# Antibody variants against a helical site on a Pseudomonas DUF3077 protein

A lone tyrosine sits among the acidic, polar and aliphatic side chains of a mostly helical site on the target, a DUF3077 domain-containing protein from Pseudomonas.

Target sequence: MIKPSPNPPAPESEENTGTPHRPCPIFTIRPDVDSETLLVHAYETLASANVMATELSSILTGPTCNLTLGIQQMIVLAQLSVNRVLDQLDSPQ

Starting antibody Fv: VH: QITLKESGPTLVKPTQTLTLTCTFSGFSLGKGVRSISWIRQPPGKALEWLASILLLDLKNYNPSLKSRLTVTKDTSKNQVVLTMTNMDPVDTATYYCARLKHTYYAYWGQGTLVTVSS VL: DIQMTQSPSSLSTSVGDRVTITCRASQDLFNYLAWYQQKPGKAPKLLIYDADSLASGVASRFSGSGSGTDFTFTISSLQPEDVATYFCQQMVYGPPTFGQGTKLEIK

In silico complex, binder last:
């Protein structure tokens, strides 16, 4: 008898967390990409999620809309934190 | 030193597809990348954000227009291209490309007026 | 979408006068609000970022204040070259949105 496993047998059942609207099963970060470039991409990924949350909340009602708005607040706070670090890295030159 | 310039047709007929090119210099999309955004302004009206694109082809679109918009880039030519399908007279506007810094746009192209009429 | 409402929609005043324009957002922007100047036929020019920070090369007669949902833009002493339309802008909640503009003229 085969036991149904809650653990996936497939190696990549986990979703790509850094690409909200484009699935990329082999996404990698080049080792020569600097911190500012990585943070800009993180910020813009969060910005994409922010726009998607706005769109989703416009068609939802009740508890699911409230949950979506709560997620959007977390996205906003993360964006602002990343933006603060980017300000610190943005040399006067 | 940092410059952006829009190019493309100034007159488009209804239902046609608009293609605009933003050519920039003084920075590269390949390193230290910032997003390039397309923003339009109908005569006498507010600015409206259309789309943004980054180094890894991350693209963000205005939800109300996203079915009509495509943005692409050519990093070797320092160009970003906007395509907008099914043009209508209400789409008559000046189209700008601009570079985002943090949460604001410090660098803008001069803009190109696109008129949609028969 | 975040609604950005400016007041007044137009303003006519004299050289040397103090000008005040307000921008109200439908949601809390913290201090992340920008102000732009746009002259006829020209692209917008950034004047103020983060509500009260003066952009590089911008005259000191321009200033901004406020936080949350209510923001104010001030020209301390109006000059002839300040005739333009002024916009607020946010990018805290997607998509980015702009105020409808305030047209400033000289009597």
């Amino acid at each position: 008898m085969i036991k149904p496993s809650p653990n996936p047998p497939a190696p990549e059942s986990e979703e790509n967390t850094g690409t909200p609207h484009r699935p990329c099963p082999i996404f990698t970060i080049r080792p020569d990409v600097d911190s500012e470039t990585l943070l800009v991409h993180a910020y813009e990924t969060l910005a994409s999620a922010n726009v998607m949350a706005t769109e989703l909340s416009s068609i939802l009602t009740g508890p699911t809309c409230n949950l979506t708005l709560g997620i959007q607040q977390m996205i906003v706070l993360a964006q602002l934190s990343v933006n603060r670090v980017l300000d610190q890295l943005d040399s006067p030159q | 030193q940092i410059t952006l310039k829009e190019s493309g047709p100034t007159l488009v007929k209804p239902t046609q597809t608009l293609t605009l090119t933003c050519t920039f210099s003084g920075f590269s999309l390949g390193k230290g990348v910032r997003s390039i955004s397309w923003i339009r302004q109908p005569p006498g009206k507010a600015l409206e954000w259309l789309a943004s694109i980054l180094l890894l082809d991350l693209k963000n679109y205005n939800p109300s227009l996203k079915s009509r918009l495509t943005v692409t880039k050519d990093t070797s030519k320092n160009q970003v291209v906007l395509t907008m399908t099914n043009m209508d007279p209400v789409d008559t506007a000046t189209y700008y490309c601009a570079r985002l810094k943090h949460t604001y746009y410090a660098y803008w192209g001069q803009g190109t007026l696109v008129t949609v009429s028969s | 979408d975040i609604q950005m409402t400016q007041s007044p929609s137009s303003l006519s005043t004299s050289v040397g006068d103090r000008v005040t324009i307000t921008c109200r957002a439908s949601q809390d922007l913290f201090n992340y609000l920008a102000w732009y100047q746009q002259k006829p036929g020209k692209a917008p020019k950034l004047l103020i970022y983060d509500a009260d920070s003066l952009a590089s090369g911008v005259a000191s007669r321009f200033s901004g204040s406020g936080s949350g949902t209510d923001f104010t833009f001030t020209i301390s002493s109006l000059q002839p070259e300040d005739v333009a339309t002024y916009f607020c802008q946010q990018m805290v909640y997607g998509p980015p949105t702009f105020g409808q503009g305030t047209k400033l003229e000289i009597k």

Every structure and outcome here comes from predicting and scoring the complex, and nothing is measured. Numbering is sequential along each chain rather than by an antibody scheme. Antibody residues carry a VH or VL label, and unlabelled residues belong to the target. Each variant is compared with the baseline, the best design so far.

## CDR-H3 and its surroundings

VH K101Y replaces a lysine that forms a salt bridge with Asp90. The mutation is predicted to be neutral, and the baseline stays. The tyrosine only grazes Asp87, Asp90 and Ser91, which suggests that this salt bridge contributes little.

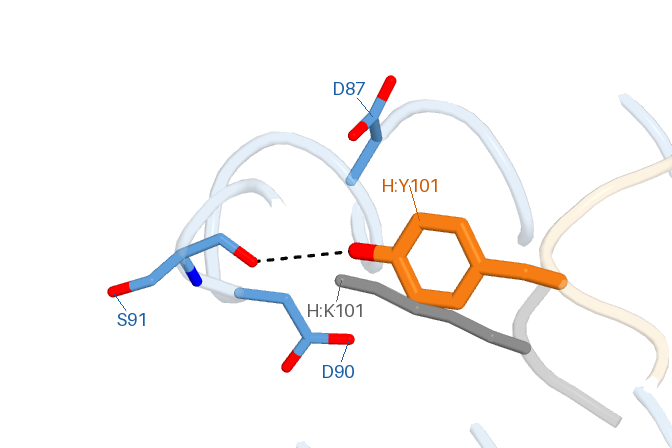
VH K101Y, with the old side chain in gray, the new one in orange, and target Asp87, Asp90 and Ser91 in blue. In every panel, a dashed line is a polar contact in that particular model; the text follows the consensus of the predictions, so the two can differ.

VH L100Q changes a leucine that only brushes Glu44. The modelled interface improves, and this variant becomes the baseline. The glutamine hydrogen-bonds to Tyr43, while VH His102 gains a backbone hydrogen bond to Asn83 and loses its bond to Asp87. An amide probably suits this spot because it gives the tyrosine a polar partner, which leucine cannot do.

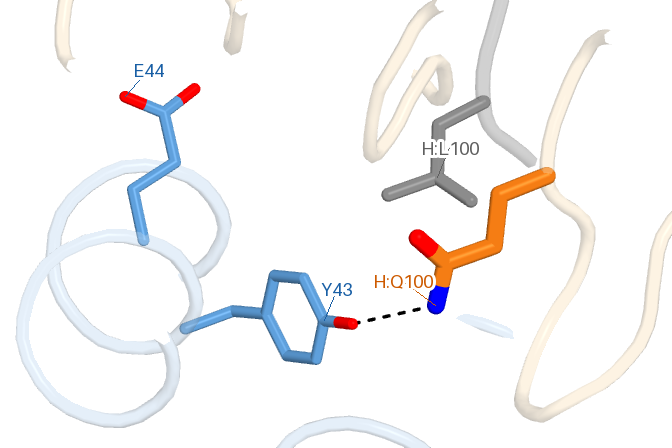
VH L100Q beside target Tyr43 and Glu44.

## The VL aromatics

VL F30N removes a CDR-L1 ring that rests against Leu77 and Leu80. Computed binding goes down, so the phenylalanine stays. Asparagine finds no lasting contact, and VL Gly94 loses a backbone hydrogen bond to Thr54, although VH His102 regains its bond to Asp87. A small polar group likely leaves the leucines poorly covered.

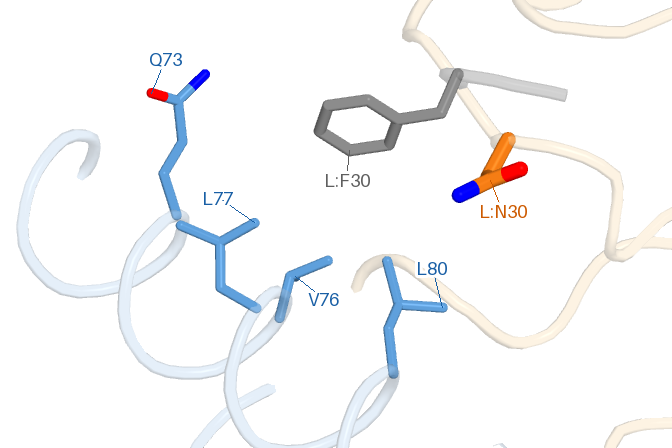
VL F30N with target Gln73, Val76, Leu77 and Leu80.

In CDR-L3, VL Y93N replaces a tyrosine lying against Gln72 and Val76. The variant is a poorer predicted binder and is dropped. Asparagine still touches Val76 and hydrogen-bonds to Asn50, but the Gln72 packing disappears, along with the bonds from VL Val92 to Asn50 and VH Gln100 to Tyr43. The new polar contact apparently cannot make up for these losses.

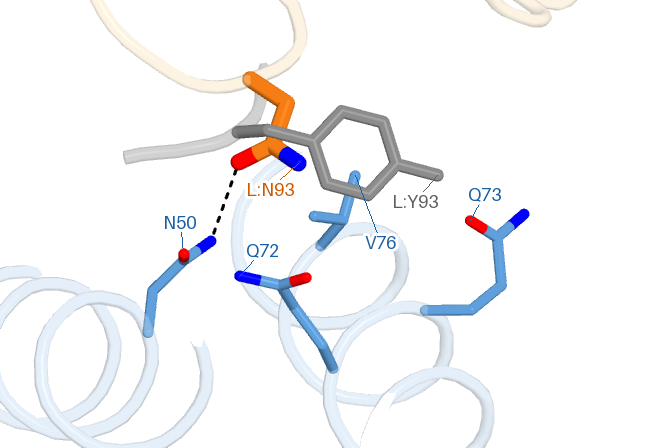
VL Y93N with target Asn50, Gln72, Gln73 and Val76.

## Around target Asn83 and Asp87

VH R34K alters a CDR-H1 arginine that packs against Tyr43 and Leu86, hydrogen-bonds to the side chain and backbone of Asn83, and pairs with Asp90. The mutation is predicted to be deleterious and is not kept. Lysine retains only the Leu86 contact, and VH His102 stops packing against Asn83. Charge alone seems insufficient without arginine's flat, donor-rich guanidinium group.

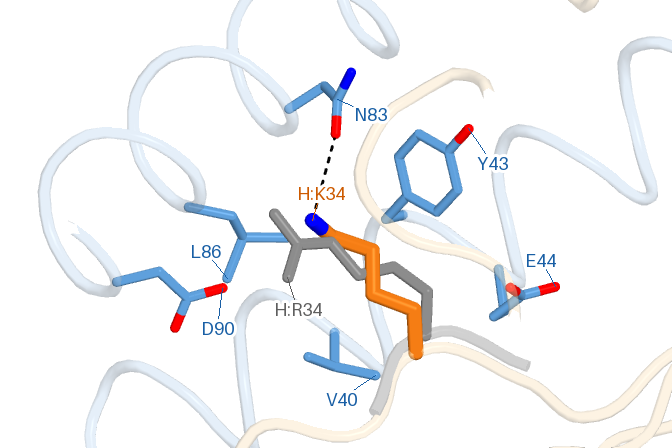
VH R34K, with the old binder laid onto the new pose, near target Tyr43, Asn83, Leu86 and Asp90.

VH H102S replaces a histidine that leans on Asn83 and Asp87 and makes a backbone hydrogen bond to Asn83. Computed binding goes up, and the serine joins VH Gln100 in the baseline. It hydrogen-bonds to Asn83 and Asp87, so a compact hydroxyl may fit this polar patch better than a ring. Elsewhere, VH Pro63 gains packing against Val51, while VH Arg34 leaves Tyr43 and VH Leu55 and VH Leu56 lose backbone bonds to Glu44.

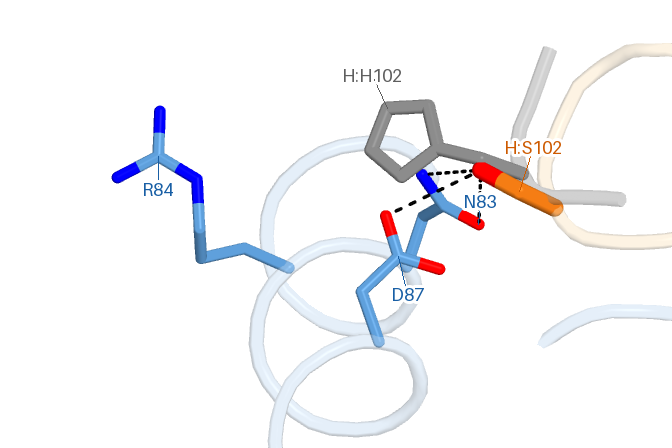
VH H102S beside target Asn83, Arg84 and Asp87.

VH R99S removes an arginine that hydrogen-bonds to Gln93, the target's last residue. The variant is level by the score, leaving the baseline unchanged. Serine makes no persistent contact, but VH Gly32 gains a backbone bond to Asp90, and VH Arg34 and VH Leu54 settle against Tyr43. Either these gains compensate or a bond to the chain's end is worth little.

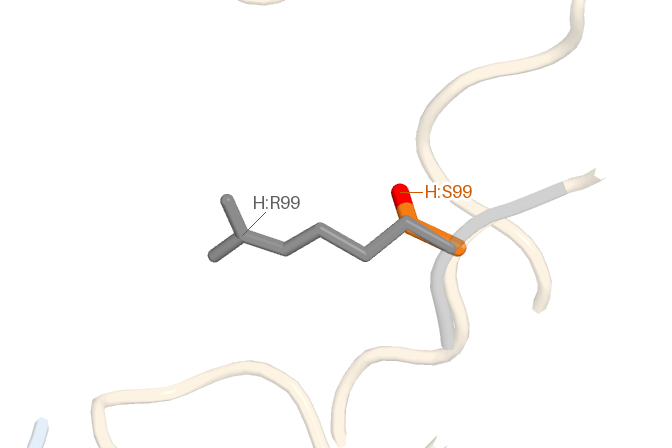
VH R99S, with the old binder laid onto the new pose and no target residue close enough to draw.

## The CDR-L1 and CDR-L3 surface

VL F30H exchanges the phenylalanine, which in this baseline contacts Leu80. Computed binding holds steady, and the mutation is not carried forward. Histidine only skims Leu77 and Leu80, while VH Lys31 gains a bond to Thr37 and VH Arg34 engages Tyr43 and Asp90. Given the asparagine result, a flat ring may be enough here even without close packing.

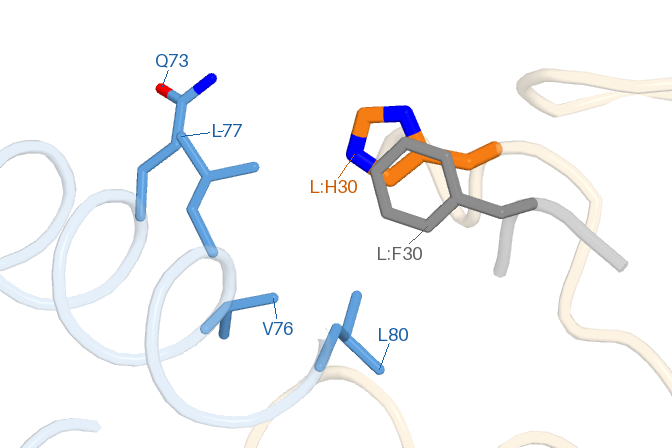
VL F30H with target Gln73, Val76, Leu77 and Leu80.

VL G94L adds a side chain to a glycine whose backbone hydrogen-bonds to Asn50. The modelled interface deteriorates sharply, and the glycine stays. Leucine reaches Val51, but the antibody shifts on the target. VH Asn60 loses Ser48 and VH Pro63 loses Val51, although CDR-H2 gains contacts with Val40 and Glu44. The original pose probably has no room for this bulk.

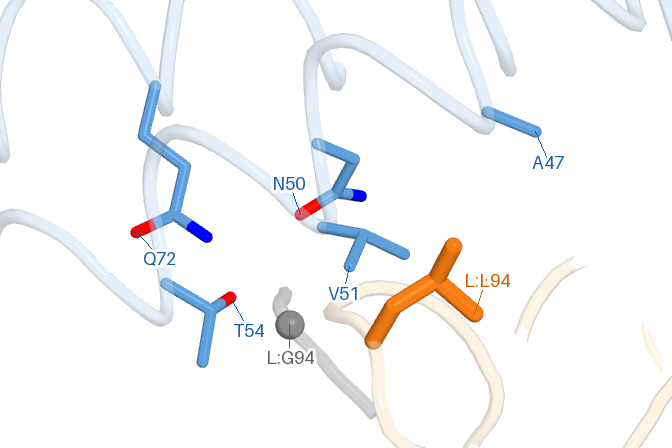
VL G94L among target Ala47, Asn50, Val51, Thr54 and Gln72.

VL Y93E replaces the tyrosine that packs against Gln72 and Val76 and, in this baseline, hydrogen-bonds to Gln73. The variant is far inferior by the score and is discarded. The antibody can no longer be placed reliably, so no new contacts can be described. Putting a carboxylate where a ring covered a valine is a plausible cause.

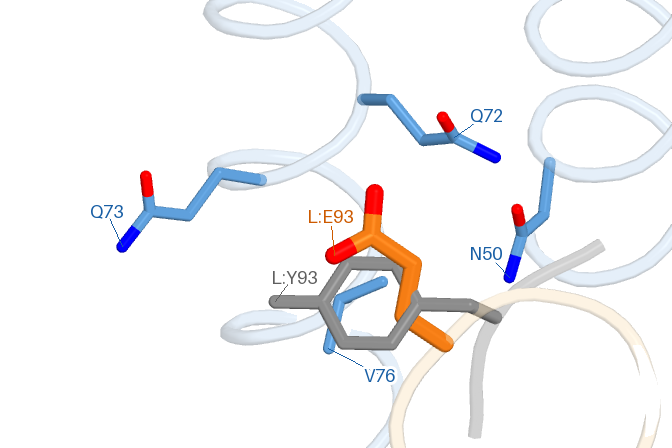
VL Y93E with target Asn50, Gln72, Gln73 and Val76.

## The target's tail and the CDR-H2 face

VH K101R changes a lysine that now only grazes Asp90 and Gln93. The predicted effect is neutral, so lysine remains. Arginine forms a salt bridge with Asp90, bonds to the backbone of Ser91 and Pro92, and packs against Pro92. With lysine, tyrosine and arginine all comparable, contacts from this position to the possibly mobile tail seem to matter little.

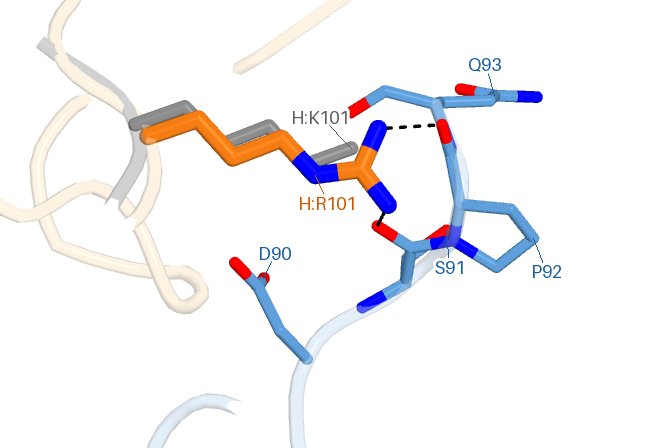
VH K101R beside target Asp90, Ser91, Pro92 and Gln93.

VH L58Q replaces a CDR-H2 leucine resting on Glu44 and Thr45. This variant is a better predicted binder and becomes the baseline. Glutamine packs against Glu44 and Ser48 and hydrogen-bonds to Ser48, likely a better match for this polar stretch of helix. VH Lys31 also gains a salt bridge with Glu36, and VH Arg34 picks up Tyr43 and the Asn83 backbone.

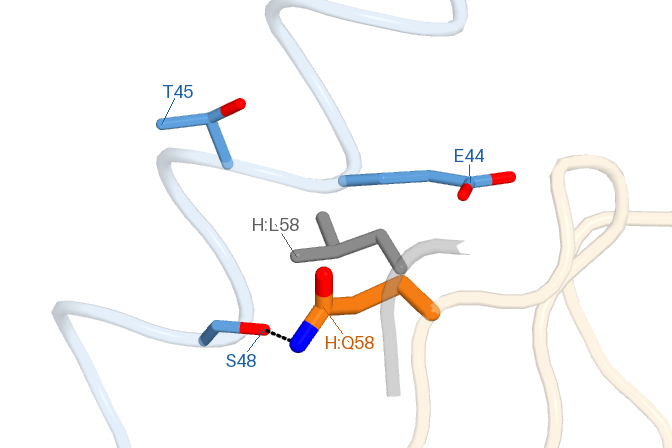
VH L58Q beside target Glu44, Thr45 and Ser48.

## The interface tyrosines and CDR-H1

VL Y93F removes the hydroxyl from the ring that contacts Gln72 and Val76. Computed binding goes down, and tyrosine is retained. Phenylalanine packs against the same residues, though VH Lys31 loses its bridge to Glu36. The tyrosine bonds to Gln73 in some earlier models but not in this baseline, so the local contacts do not explain the drop.

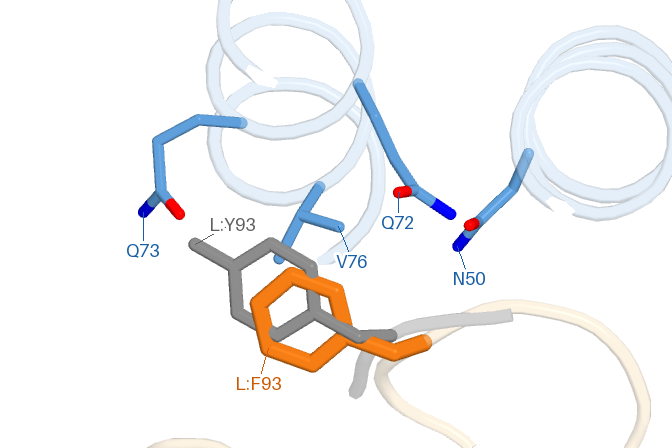
VL Y93F with target Asn50, Gln72, Gln73 and Val76.

VH Q100L puts leucine back in place of the glutamine bonded to Tyr43. The mutation is predicted to be strongly deleterious and is rejected. Leucine hardly reaches Tyr43, and both the VH Lys31 bridge to Glu36 and the VH Lys66 packing against Glu55 disappear. Together with the forward mutation, this points to the Tyr43 hydrogen bond as important.

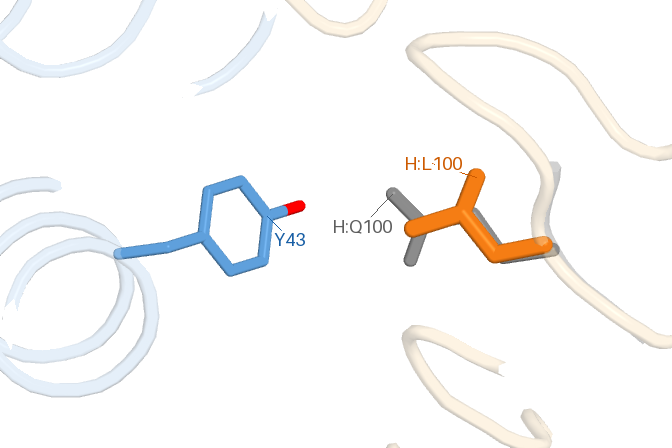
VH Q100L beside target Tyr43.

VH G32A adds a methyl group to a CDR-H1 glycine whose backbone bonds to Asp90. The variant is a far poorer predicted binder, so the baseline stands. Alanine has no stable target contact, VH Lys31 lets go of Glu36, and VH Arg34 comes off Tyr43. The loop may need a backbone conformation that glycine adopts more easily.

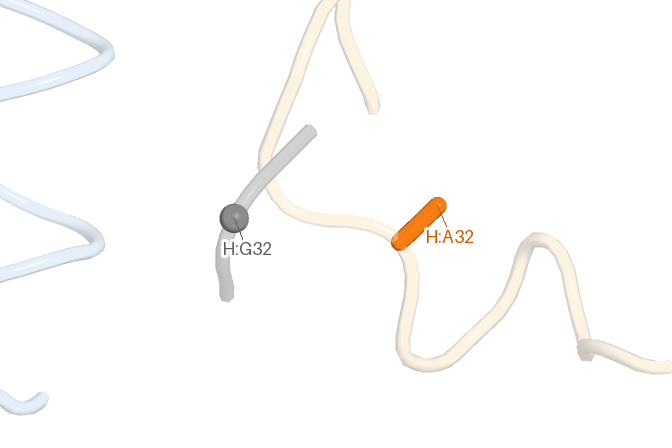
VH G32A, with the old binder laid onto the new pose and no target residue near enough to show.

## The whole interface

The best design combines VH L58Q, VH L100Q and VH H102S. It is far superior to the start by the score, and its interface is predicted with confidence.

Final design: VH: QITLKESGPTLVKPTQTLTLTCTFSGFSLGKGVRSISWIRQPPGKALEWLASILLLDQKNYNPSLKSRLTVTKDTSKNQVVLTMTNMDPVDTATYYCARQKSTYYAYWGQGTLVTVSS VL: DIQMTQSPSSLSTSVGDRVTITCRASQDLFNYLAWYQQKPGKAPKLLIYDADSLASGVASRFSGSGSGTDFTFTISSLQPEDVATYFCQQMVYGPPTFGQGTKLEIK

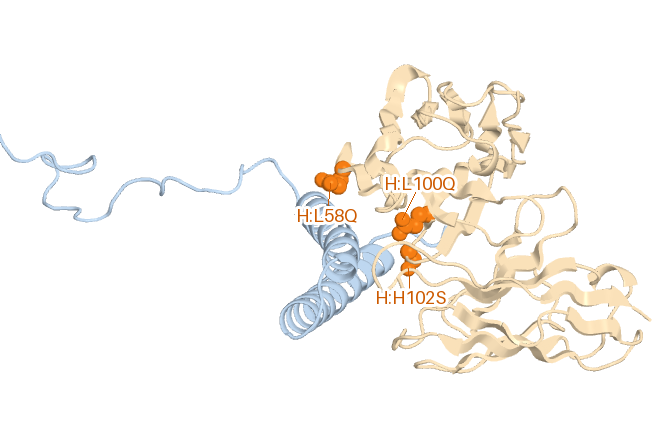
The final complex, with the target in pale blue, the binder in pale orange, and side chains that differ from the start as orange spheres.

Against this target, the predictions favor neutral hydrogen-bonding side chains on the polar helical surfaces: glutamine at VH 100 for Tyr43, glutamine at VH 58 for Ser48, and serine at VH 102 for Asn83 and Asp87. They also favor arginine at VH 34, which reaches Tyr43 and the stretch from Asn83 to Asp90. The more hydrophobic patch prefers rings, with tyrosine at VL 93 over Gln72 and Val76, and phenylalanine or histidine at VL 30 near Leu77 and Leu80.

VH 99 and VH 101 tolerate the substitutions tried. The models argue against leucine at VH 100, lysine at VH 34, small polar or acidic replacements for the VL rings, removing the VL Tyr93 hydroxyl, and adding bulk at VH Gly32 or VL Gly94.